The surface our binder covers is made of strands and neighbouring helices, with exposed hydrophobic side chains among charged ones and the start of the chain nearby. It belongs to the DNA mismatch repair protein MutT from Planctomycetota, and the binder is a nanobody.

Here is the target: MAAPKPIRRAWKFCPRCGTAVARTGRNPFRCGACGFSHYFAPVAAVGSILTDSAGQVLLLVRAKDPGKGLYGLPGGFVDAGETIEQALRREVLEEIGLQVRSHHYLASFPNEYAWNGFVLPVTDVFFVVEVESFADMRAVDGEITGWKFCRPGRRELNRMAFLSNRLALELYLQQTRAK

And here is the starting design: QVQLQESGGGLVQAGGSLRLSCAASGRISDFKYLGWYRQAPGKEREFVATIIGGDLIHYADSVKGRFTISRDNAKNTVYLQMNSLKPEDTAVYYCAASESLLGMATGNPDYPGNYWGQGTQVTVSS

Predicted structure:
Amino acid sequence: MAAPKPIRRAWKFCPRCGTAVARTGRNPFRCGACGFSHYFAPVAAVGSILTDSAGQVLLLVRAKDPGKGLYGLPGGFVDAGETIEQALRREVLEEIGLQVRSHHYLASFPNEYAWNGFVLPVTDVFFVVEVESFADMRAVDGEITGWKFCRPGRRELNRMAFLSNRLALELYLQQTRAK
Amino acid sequence: QVQLQESGGGLVQAGGSLRLSCAASGRISDFKYLGWYRQAPGKEREFVATIIGGDLIHYADSVKGRFTISRDNAKNTVYLQMNSLKPEDTAVYYCAASESLLGMATGNPDYPGNYWGQGTQVTVSS
Repeated sequence: MAAPKPIRRAWKFCPRCGTAVARTGRNPFRCGACGFSHYFAPVAAVGSILTDSAGQVLLLVRAKDPGKGLYGLPGGFVDAGETIEQALRREVLEEIGLQVRSHHYLASFPNEYAWNGFVLPVTDVFFVVEVESFADMRAVDGEITGWKFCRPGRRELNRMAFLSNRLALELYLQQTRAK
Repeated sequence: QVQLQESGGGLVQAGGSLRLSCAASGRISDFKYLGWYRQAPGKEREFVATIIGGDLIHYADSVKGRFTISRDNAKNTVYLQMNSLKPEDTAVYYCAASESLLGMATGNPDYPGNYWGQGTQVTVSS
């Protein structure tokens, strides 16, 4: 199985004029024929650490690759026209059906997301999140197969699908233990 | 394609220090992830320390304040300085490198595109 390639390598033709690209993967892309250029920026994404009344962290079991069957934090990509905070509320609602009551910034970390043989660069922005209630929690959009409330230890951390999610969890646990 | 070789392990008394080195056959400045993992007998491989994106350094809670990861790009070498060693630090220590962040969260040695050394034993006696 070959390692996936950066998404910028998929641009084999200029998207404006259709001219074939002799060398793929430049950032920015610059078309030698028509002068079109494009900068490949990382995709913005959000992740949330939700805790129950006992202080246990919610981990989701991912339904799909990348990371099928591994743990993730509720979250996803920021859509065009959204703030980071709007994306946070939307993703929590879309994935598990919950309403965010409050949030505060924890940290950001680089990430990568594998898609169709290519890799998207991502900047993940993590929040500690309070929800109104867990009573109506449900798997809404087919993105998860289950969930777990726990105090993450080595077993859970070793099963995080994304390094950024693991780093955010470790930071959170270090900060809460220090209190 | 890229090969990693750890050195500097050995037997040391509790409270002592060791410095691990990891020599790479390729340019370490090309990697998005450089790190150290360890595995004690009967336990899962666990994260120890990493350098991400050139200068983001992160440590496992169990080693923070005692261990220091560093690198020398000119020598293509990653280091782990281990101070105030405890018997709980006894393990085989593995150097890891990757051109991507994929698969590094789990420490899976079989994940494609990630490179691992053969490991070096560190034994801390009480």

Numbering runs sequentially along each chain, without an antibody scheme. Every structure and binding outcome here is a computed estimate, and none has been measured.

At the start, the binder's CDR3 loop reaches both strand and helix, CDR1 and CDR2 add contacts, and acidic framework residues pair with the target's Arg154, Arg159 and Arg177. This design is our running best, and we keep changes only when a mutant beats it.

We begin with E99Y, L102E and P112E in CDR3. Glu99 has no steady partner, Leu102 rests against the target's Pro4, Glu112 and Ala114, and binder Pro112 meets target Met1. Under these changes, the interface is predicted to become far weaker. No reliable pose emerges, but a glutamate at 102 plausibly sacrifices hydrophobic contact and repels target Glu112.

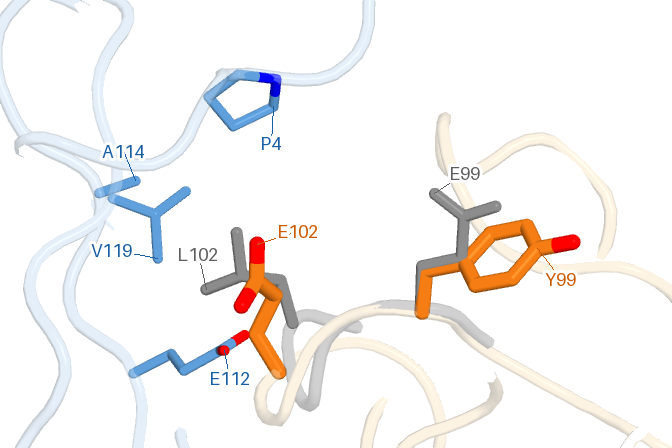
L102E and E99Y are overlaid on the earlier pose, old side chains gray and new ones orange, with target Pro4, Glu112, Ala114 and Val119 in blue. Dashes in these pictures mark polar contacts in a single prediction; the text follows the consensus of the predictions, so the two can differ.

Now take L102K with M104F, replacing the same leucine and a methionine that grazes target Leu163. This pair likely disfavors complex formation, by a wide margin. The binder cannot be placed with confidence. Perhaps position 102 dislikes either charge, though the bulky phenylalanine could also be responsible.

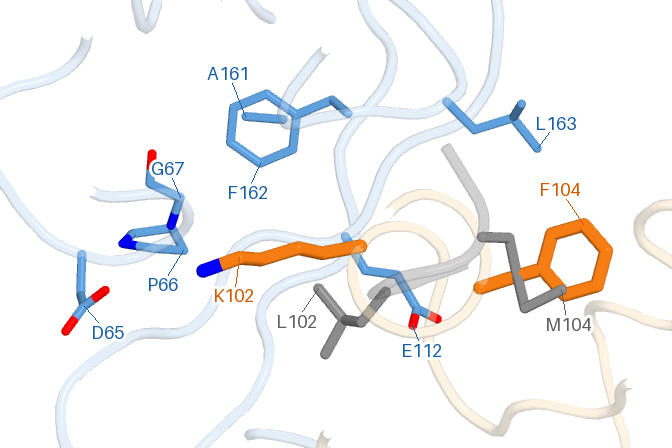
L102K and M104F appear with target residues including Glu112, Phe162 and Leu163.

The next mutant combines I28L, T106L and Y111G. Of the old residues, only Thr106 has a steady partner, target Asn158. These changes are expected to lower affinity greatly. The new contacts are uncertain; leucine may be too large beside Asn158, or glycine may loosen CDR3.

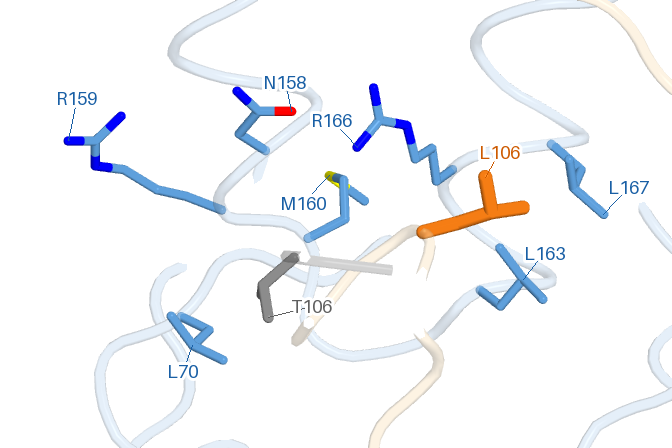
T106L is overlaid on the earlier pose, with target Asn158, Met160 and Arg166.

Consider E99Y, M104P and P109F, where the only existing contact is Met104 brushing target Leu163. We examine binding, and the predicted result is a loss relative to the running best. There is no dependable pose to explain it, although proline could restrict the loop's backbone.

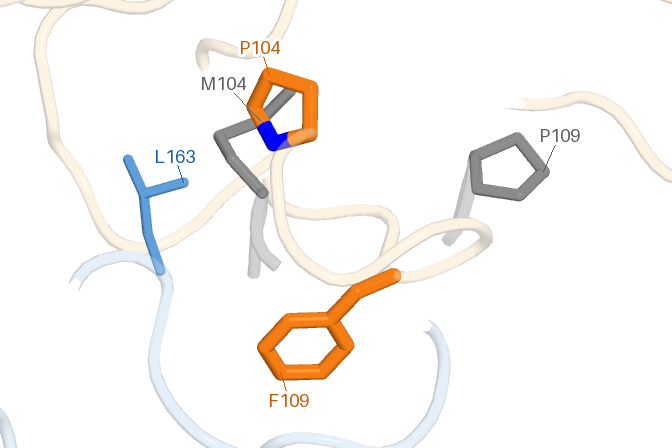
M104P and P109F are shown with target Leu163.

H58M, Y59N and T106S bring in CDR2. His58 lies against target Leu167 and Glu170, hydrogen bonding to the latter; Tyr59 makes a backbone hydrogen bond with target Gln174; and Thr106 meets target Asn158. The modelled effect on the binder's hold: tighter. All three changes enter the running best.

Met58 gives up the hydrogen bond and settles against the target's Phe109, Leu167 and Leu171, while Asn59 and Ser106 keep their predecessors' contacts. Binder Phe47, Ile52 and Lys64 also pick up target Leu167, Pro110 and Gln174, respectively. Flexible, nonpolar methionine probably suits this greasy patch, but this mutant alone cannot assign the credit.

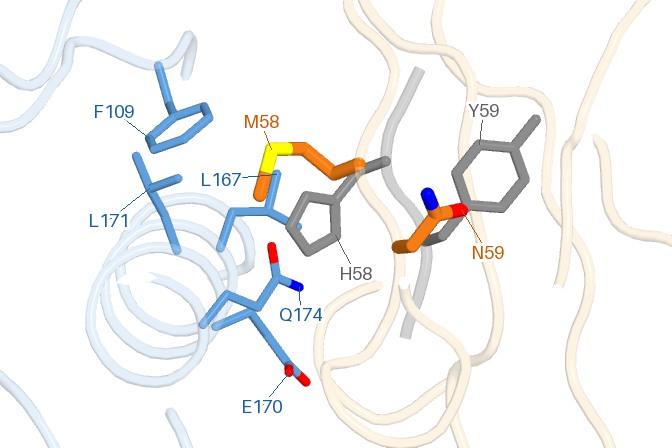
H58M and Y59N appear with target Phe109, Leu167, Glu170, Leu171 and Gln174.

From there we try A105V, S106Q and Y111H. Ala105 sits against target Phe162 and Leu163, with a backbone hydrogen bond to Arg166; Ser106 touches target Asn158, and Tyr111 skims target Pro4. Swapping these in is predicted to leave a much weaker binder. No trustworthy pose results, and the larger side chains at 105 and 106 may simply lack room.

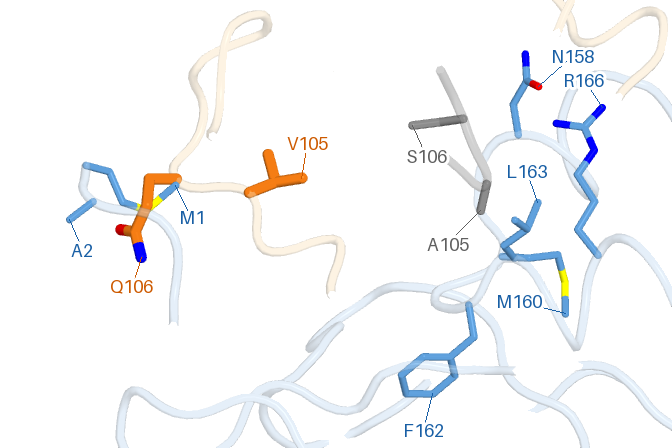
A105V and S106Q are overlaid on the earlier pose, with target Asn158, Phe162, Leu163 and Arg166.

S106T and Y111G alter that same serine by target Asn158 and tyrosine by target Pro4. Under this pair, the computed interface becomes weaker. Thr106 still meets Asn158, and Gly111 has no steady partner. Elsewhere, binder Phe47, Lys64 and Leu101 lose target Leu167, Gln174 and Leu163, respectively, suggesting that a local change shifts how the whole nanobody sits.

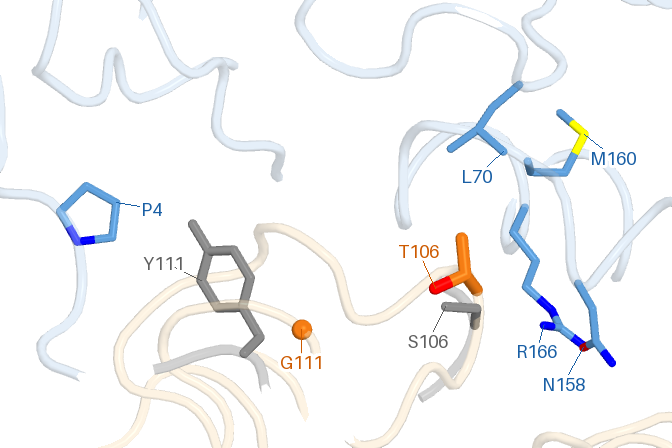
S106T and Y111G are shown with target Pro4, Asn158 and Arg166.

S100K is a single change, to a serine that hydrogen bonds with target Glu112. It likely disfavors complex formation strongly. You might have expected a salt bridge, but no convincing pose appears. A long side chain may not fit this part of the loop, whatever its charge.

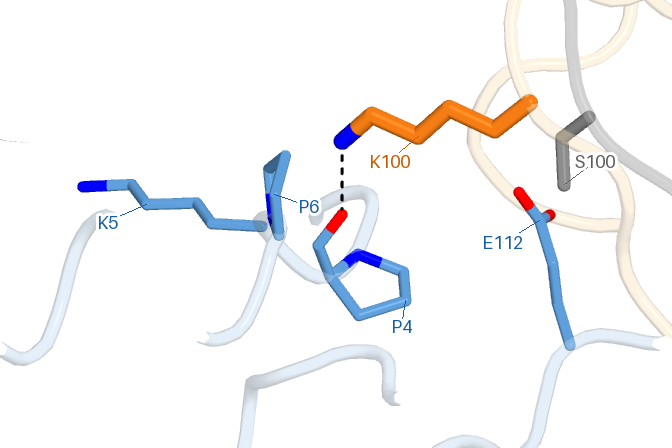
S100K appears with target Pro4, Lys5, Pro6 and Glu112.

M58N replaces the methionine lying across target Phe109, Leu167 and Leu171. This change is expected to lower affinity sharply. Asn58 reaches only Leu167, and although binder Lys64 gains a hydrogen bond to target Gln174, binder Leu101 loses target Leu163. Position 58 is isolated here, and the likely lesson is that a short polar amide covers a hydrophobic patch poorly.

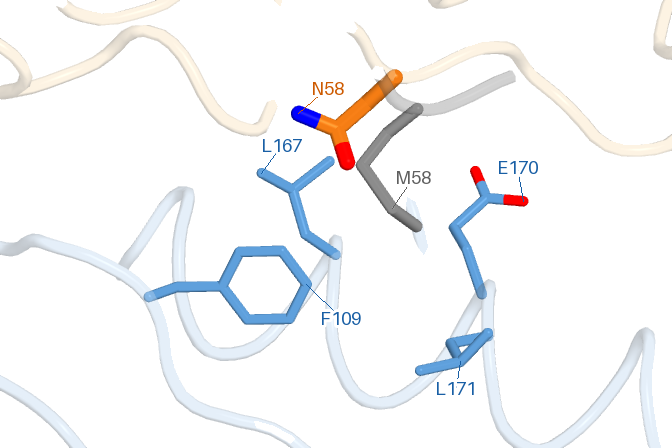
M58N is shown with target Phe109, Leu167, Glu170 and Leu171.

M58H, E99R and S106T change that methionine, the unpartnered Glu99 and the serine beside target Asn158. When we examine binding, the prediction is a loss against the running best. His58 touches target Leu167 and recovers its hydrogen bond to Glu170, but leaves Phe109 and Leu171. Thr106 only grazes the target, and binder Phe47, Ile52 and Lys64 lose their packing. The hydrogen bond apparently does not repay those losses.

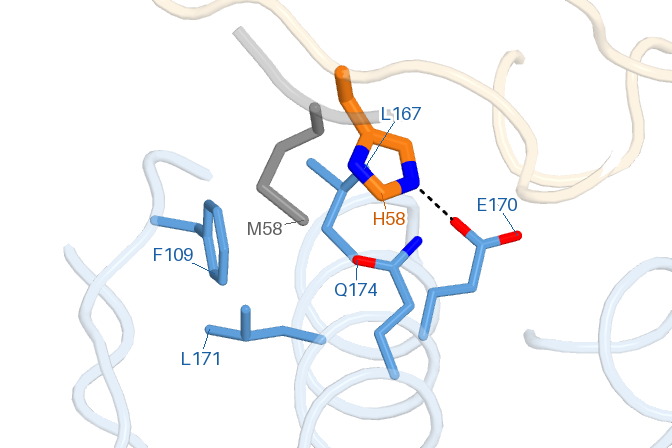
M58H appears with target Phe109, Leu167, Glu170, Leu171 and Gln174.

Next come I52L and M104L. Ile52 leans on target Pro110, and Met104 just reaches target Leu163. The predicted effect on the binder's hold: tighter, so both join the running best. Leu52 keeps Pro110, and Leu104 now presses against Leu163, while binder Leu101 and Ala105 give up that contact. Branched leucine may cover Leu163 more snugly, though either change could supply the gain.

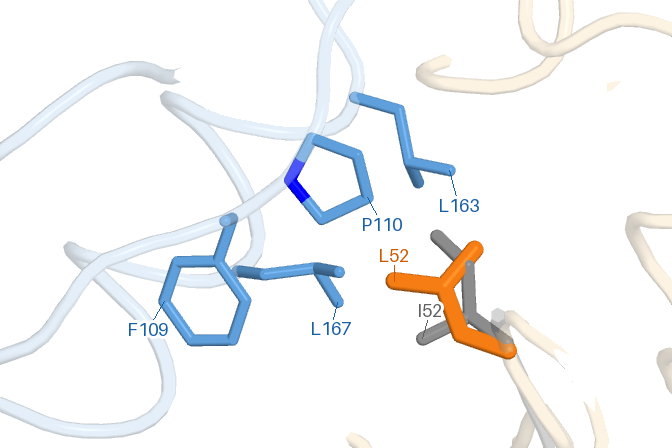
I52L is shown with target Phe109, Pro110, Leu163 and Leu167.

Our next mutant carries E99R, L102T and S106T. Glu99 remains unpartnered, Leu102 lies against target Pro4, Glu112 and Ala114, and Ser106 now brushes target Asn158 and Arg166. Swapping in this trio is expected to leave a far weaker binder. Its placement is unresolved, but smaller, more polar threonine may fail to replace leucine's packing.

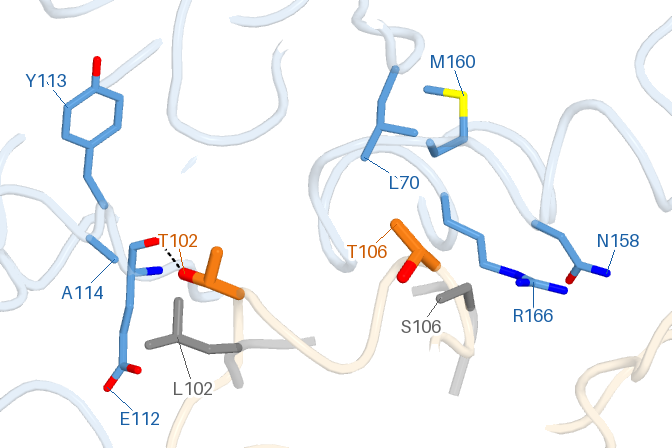
L102T and S106T appear with target Glu112, Ala114, Asn158 and Arg166.

M58H, L102S and P112G replace the methionine on the hydrophobic patch, the leucine by target Ala114 and the proline now resting on target Ala3. Under these changes, the modelled interface becomes much weaker. We get no reliable contacts; losing three nonpolar side chains together plausibly removes too much packing.

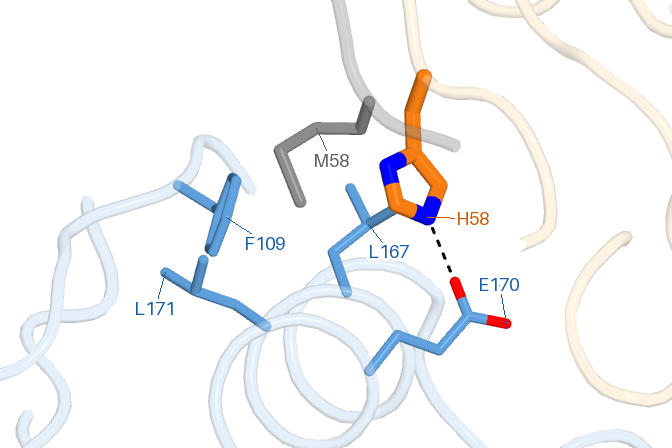
M58H is shown with target Phe109, Leu167, Glu170 and Leu171.

Now try S100Y and P112F. Ser100 only lightly touches target Glu112 at this stage, and binder Pro112 meets target Ala3. The pair likely disfavors complex formation heavily. Without a credible pose, we can only suspect crowding at 100 or the loss of proline's backbone constraint.

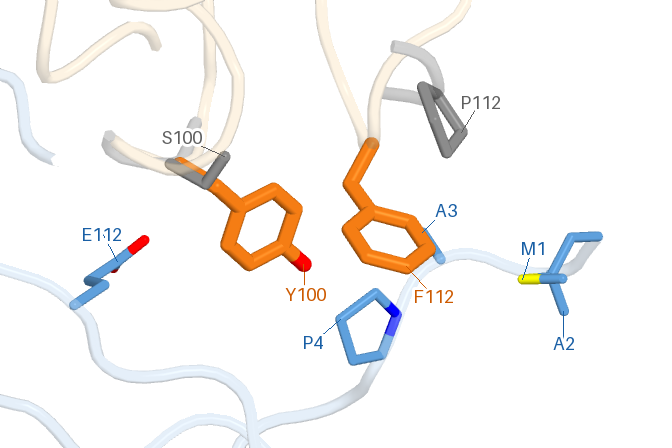
P112F and S100Y are overlaid on the earlier pose, with target Met1 through Pro4 and Glu112.

T50V with P112F changes that proline on target Ala3 and a CDR2 threonine skimming target Leu167. Together they are expected to lower affinity steeply. Again the pose is uncertain. The shared P112F becomes a suspect, although it has not been tested alone.

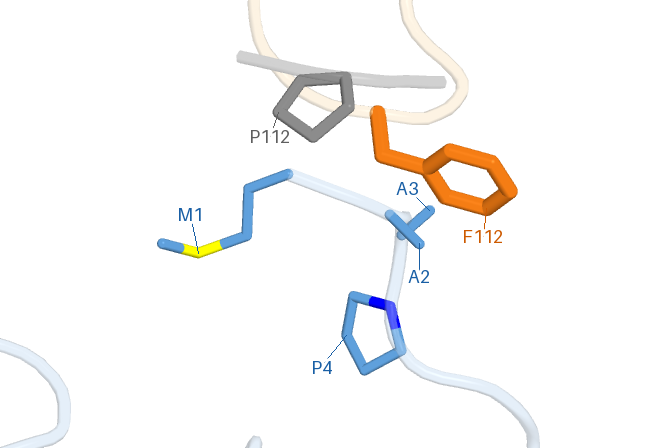
P112F is overlaid on the earlier pose, with target Met1 through Pro4.

Then we have L101W and A105V. Leu101 runs along target Pro110, Asn111 and Glu112, and Ala105 meets target Phe162; they make backbone hydrogen bonds with target Glu112 and Arg166, respectively. For binding, the computed result is a large loss relative to the running best. No clear pose remains, and extra bulk could push those hydrogen bonds out of reach.

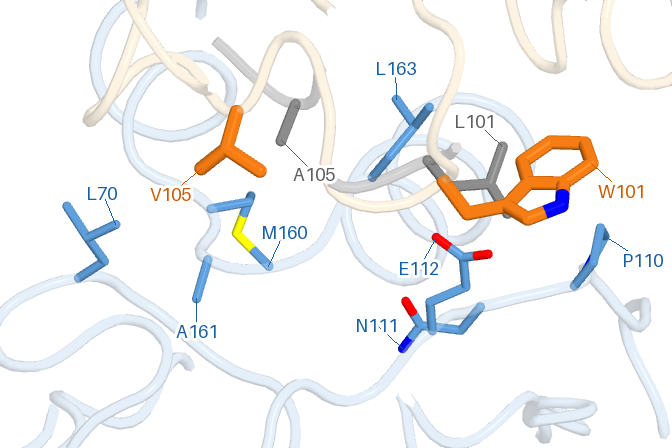
L101W and A105V appear with target Pro110, Asn111, Glu112 and Leu163.

S100G removes the side chain of the serine grazing target Glu112. The predicted effect on the binder's hold: tighter, and the change is kept. Gly100 still only grazes Glu112, so the contacts do not explain the gain. Glycine may let the loop adopt a less strained backbone shape.

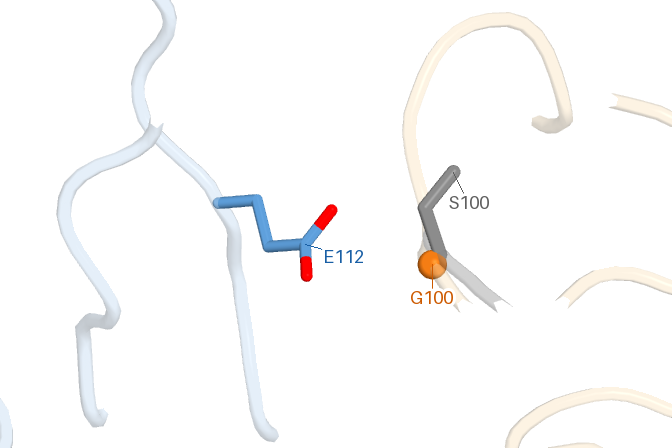
S100G is shown with target Glu112.

That gives the overall best, carrying I52L, H58M, Y59N, S100G, M104L and T106S. Its interface is confidently modelled, and it is predicted to bind far better than the start.

Here is its sequence: QVQLQESGGGLVQAGGSLRLSCAASGRISDFKYLGWYRQAPGKEREFVATILGGDLIMNADSVKGRFTISRDNAKNTVYLQMNSLKPEDTAVYYCAASEGLLGLASGNPDYPGNYWGQGTQVTVSS

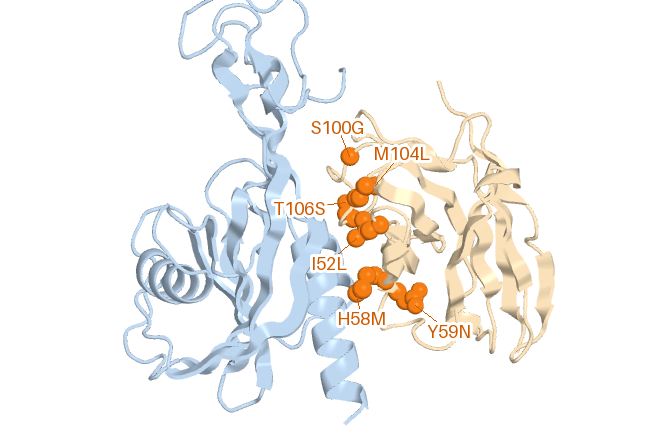
The whole final complex shows the target in pale blue, the binder in pale orange and the changed side chains as orange spheres.

So what does this target want? The predictions favor a flexible hydrophobic side chain at binder position 58, over target Phe109 and Leu167, supported by binder Phe47, Leu52 and Leu56. In CDR3 they favor leucines at 101 and 102 along the target's strand, leucine at 104, and small residues between and beyond them: glycine at 100, alanine at 105 and serine at 106. The evidence is cleanest at 58 and 100, which are changed singly.

Around that core, the best design keeps salt bridges from binder Lys32, Glu44, Glu46 and Asp61 to target Glu112, Arg159, Arg154 and Arg177, respectively, though no mutant tests them. The predictions argue against a short polar residue at 58 or a large one at 100. With less certainty, because those changes come in groups, they also favor avoiding polarity at 102, added bulk at 101, 105 and 106, and replacement of the binder's Pro112.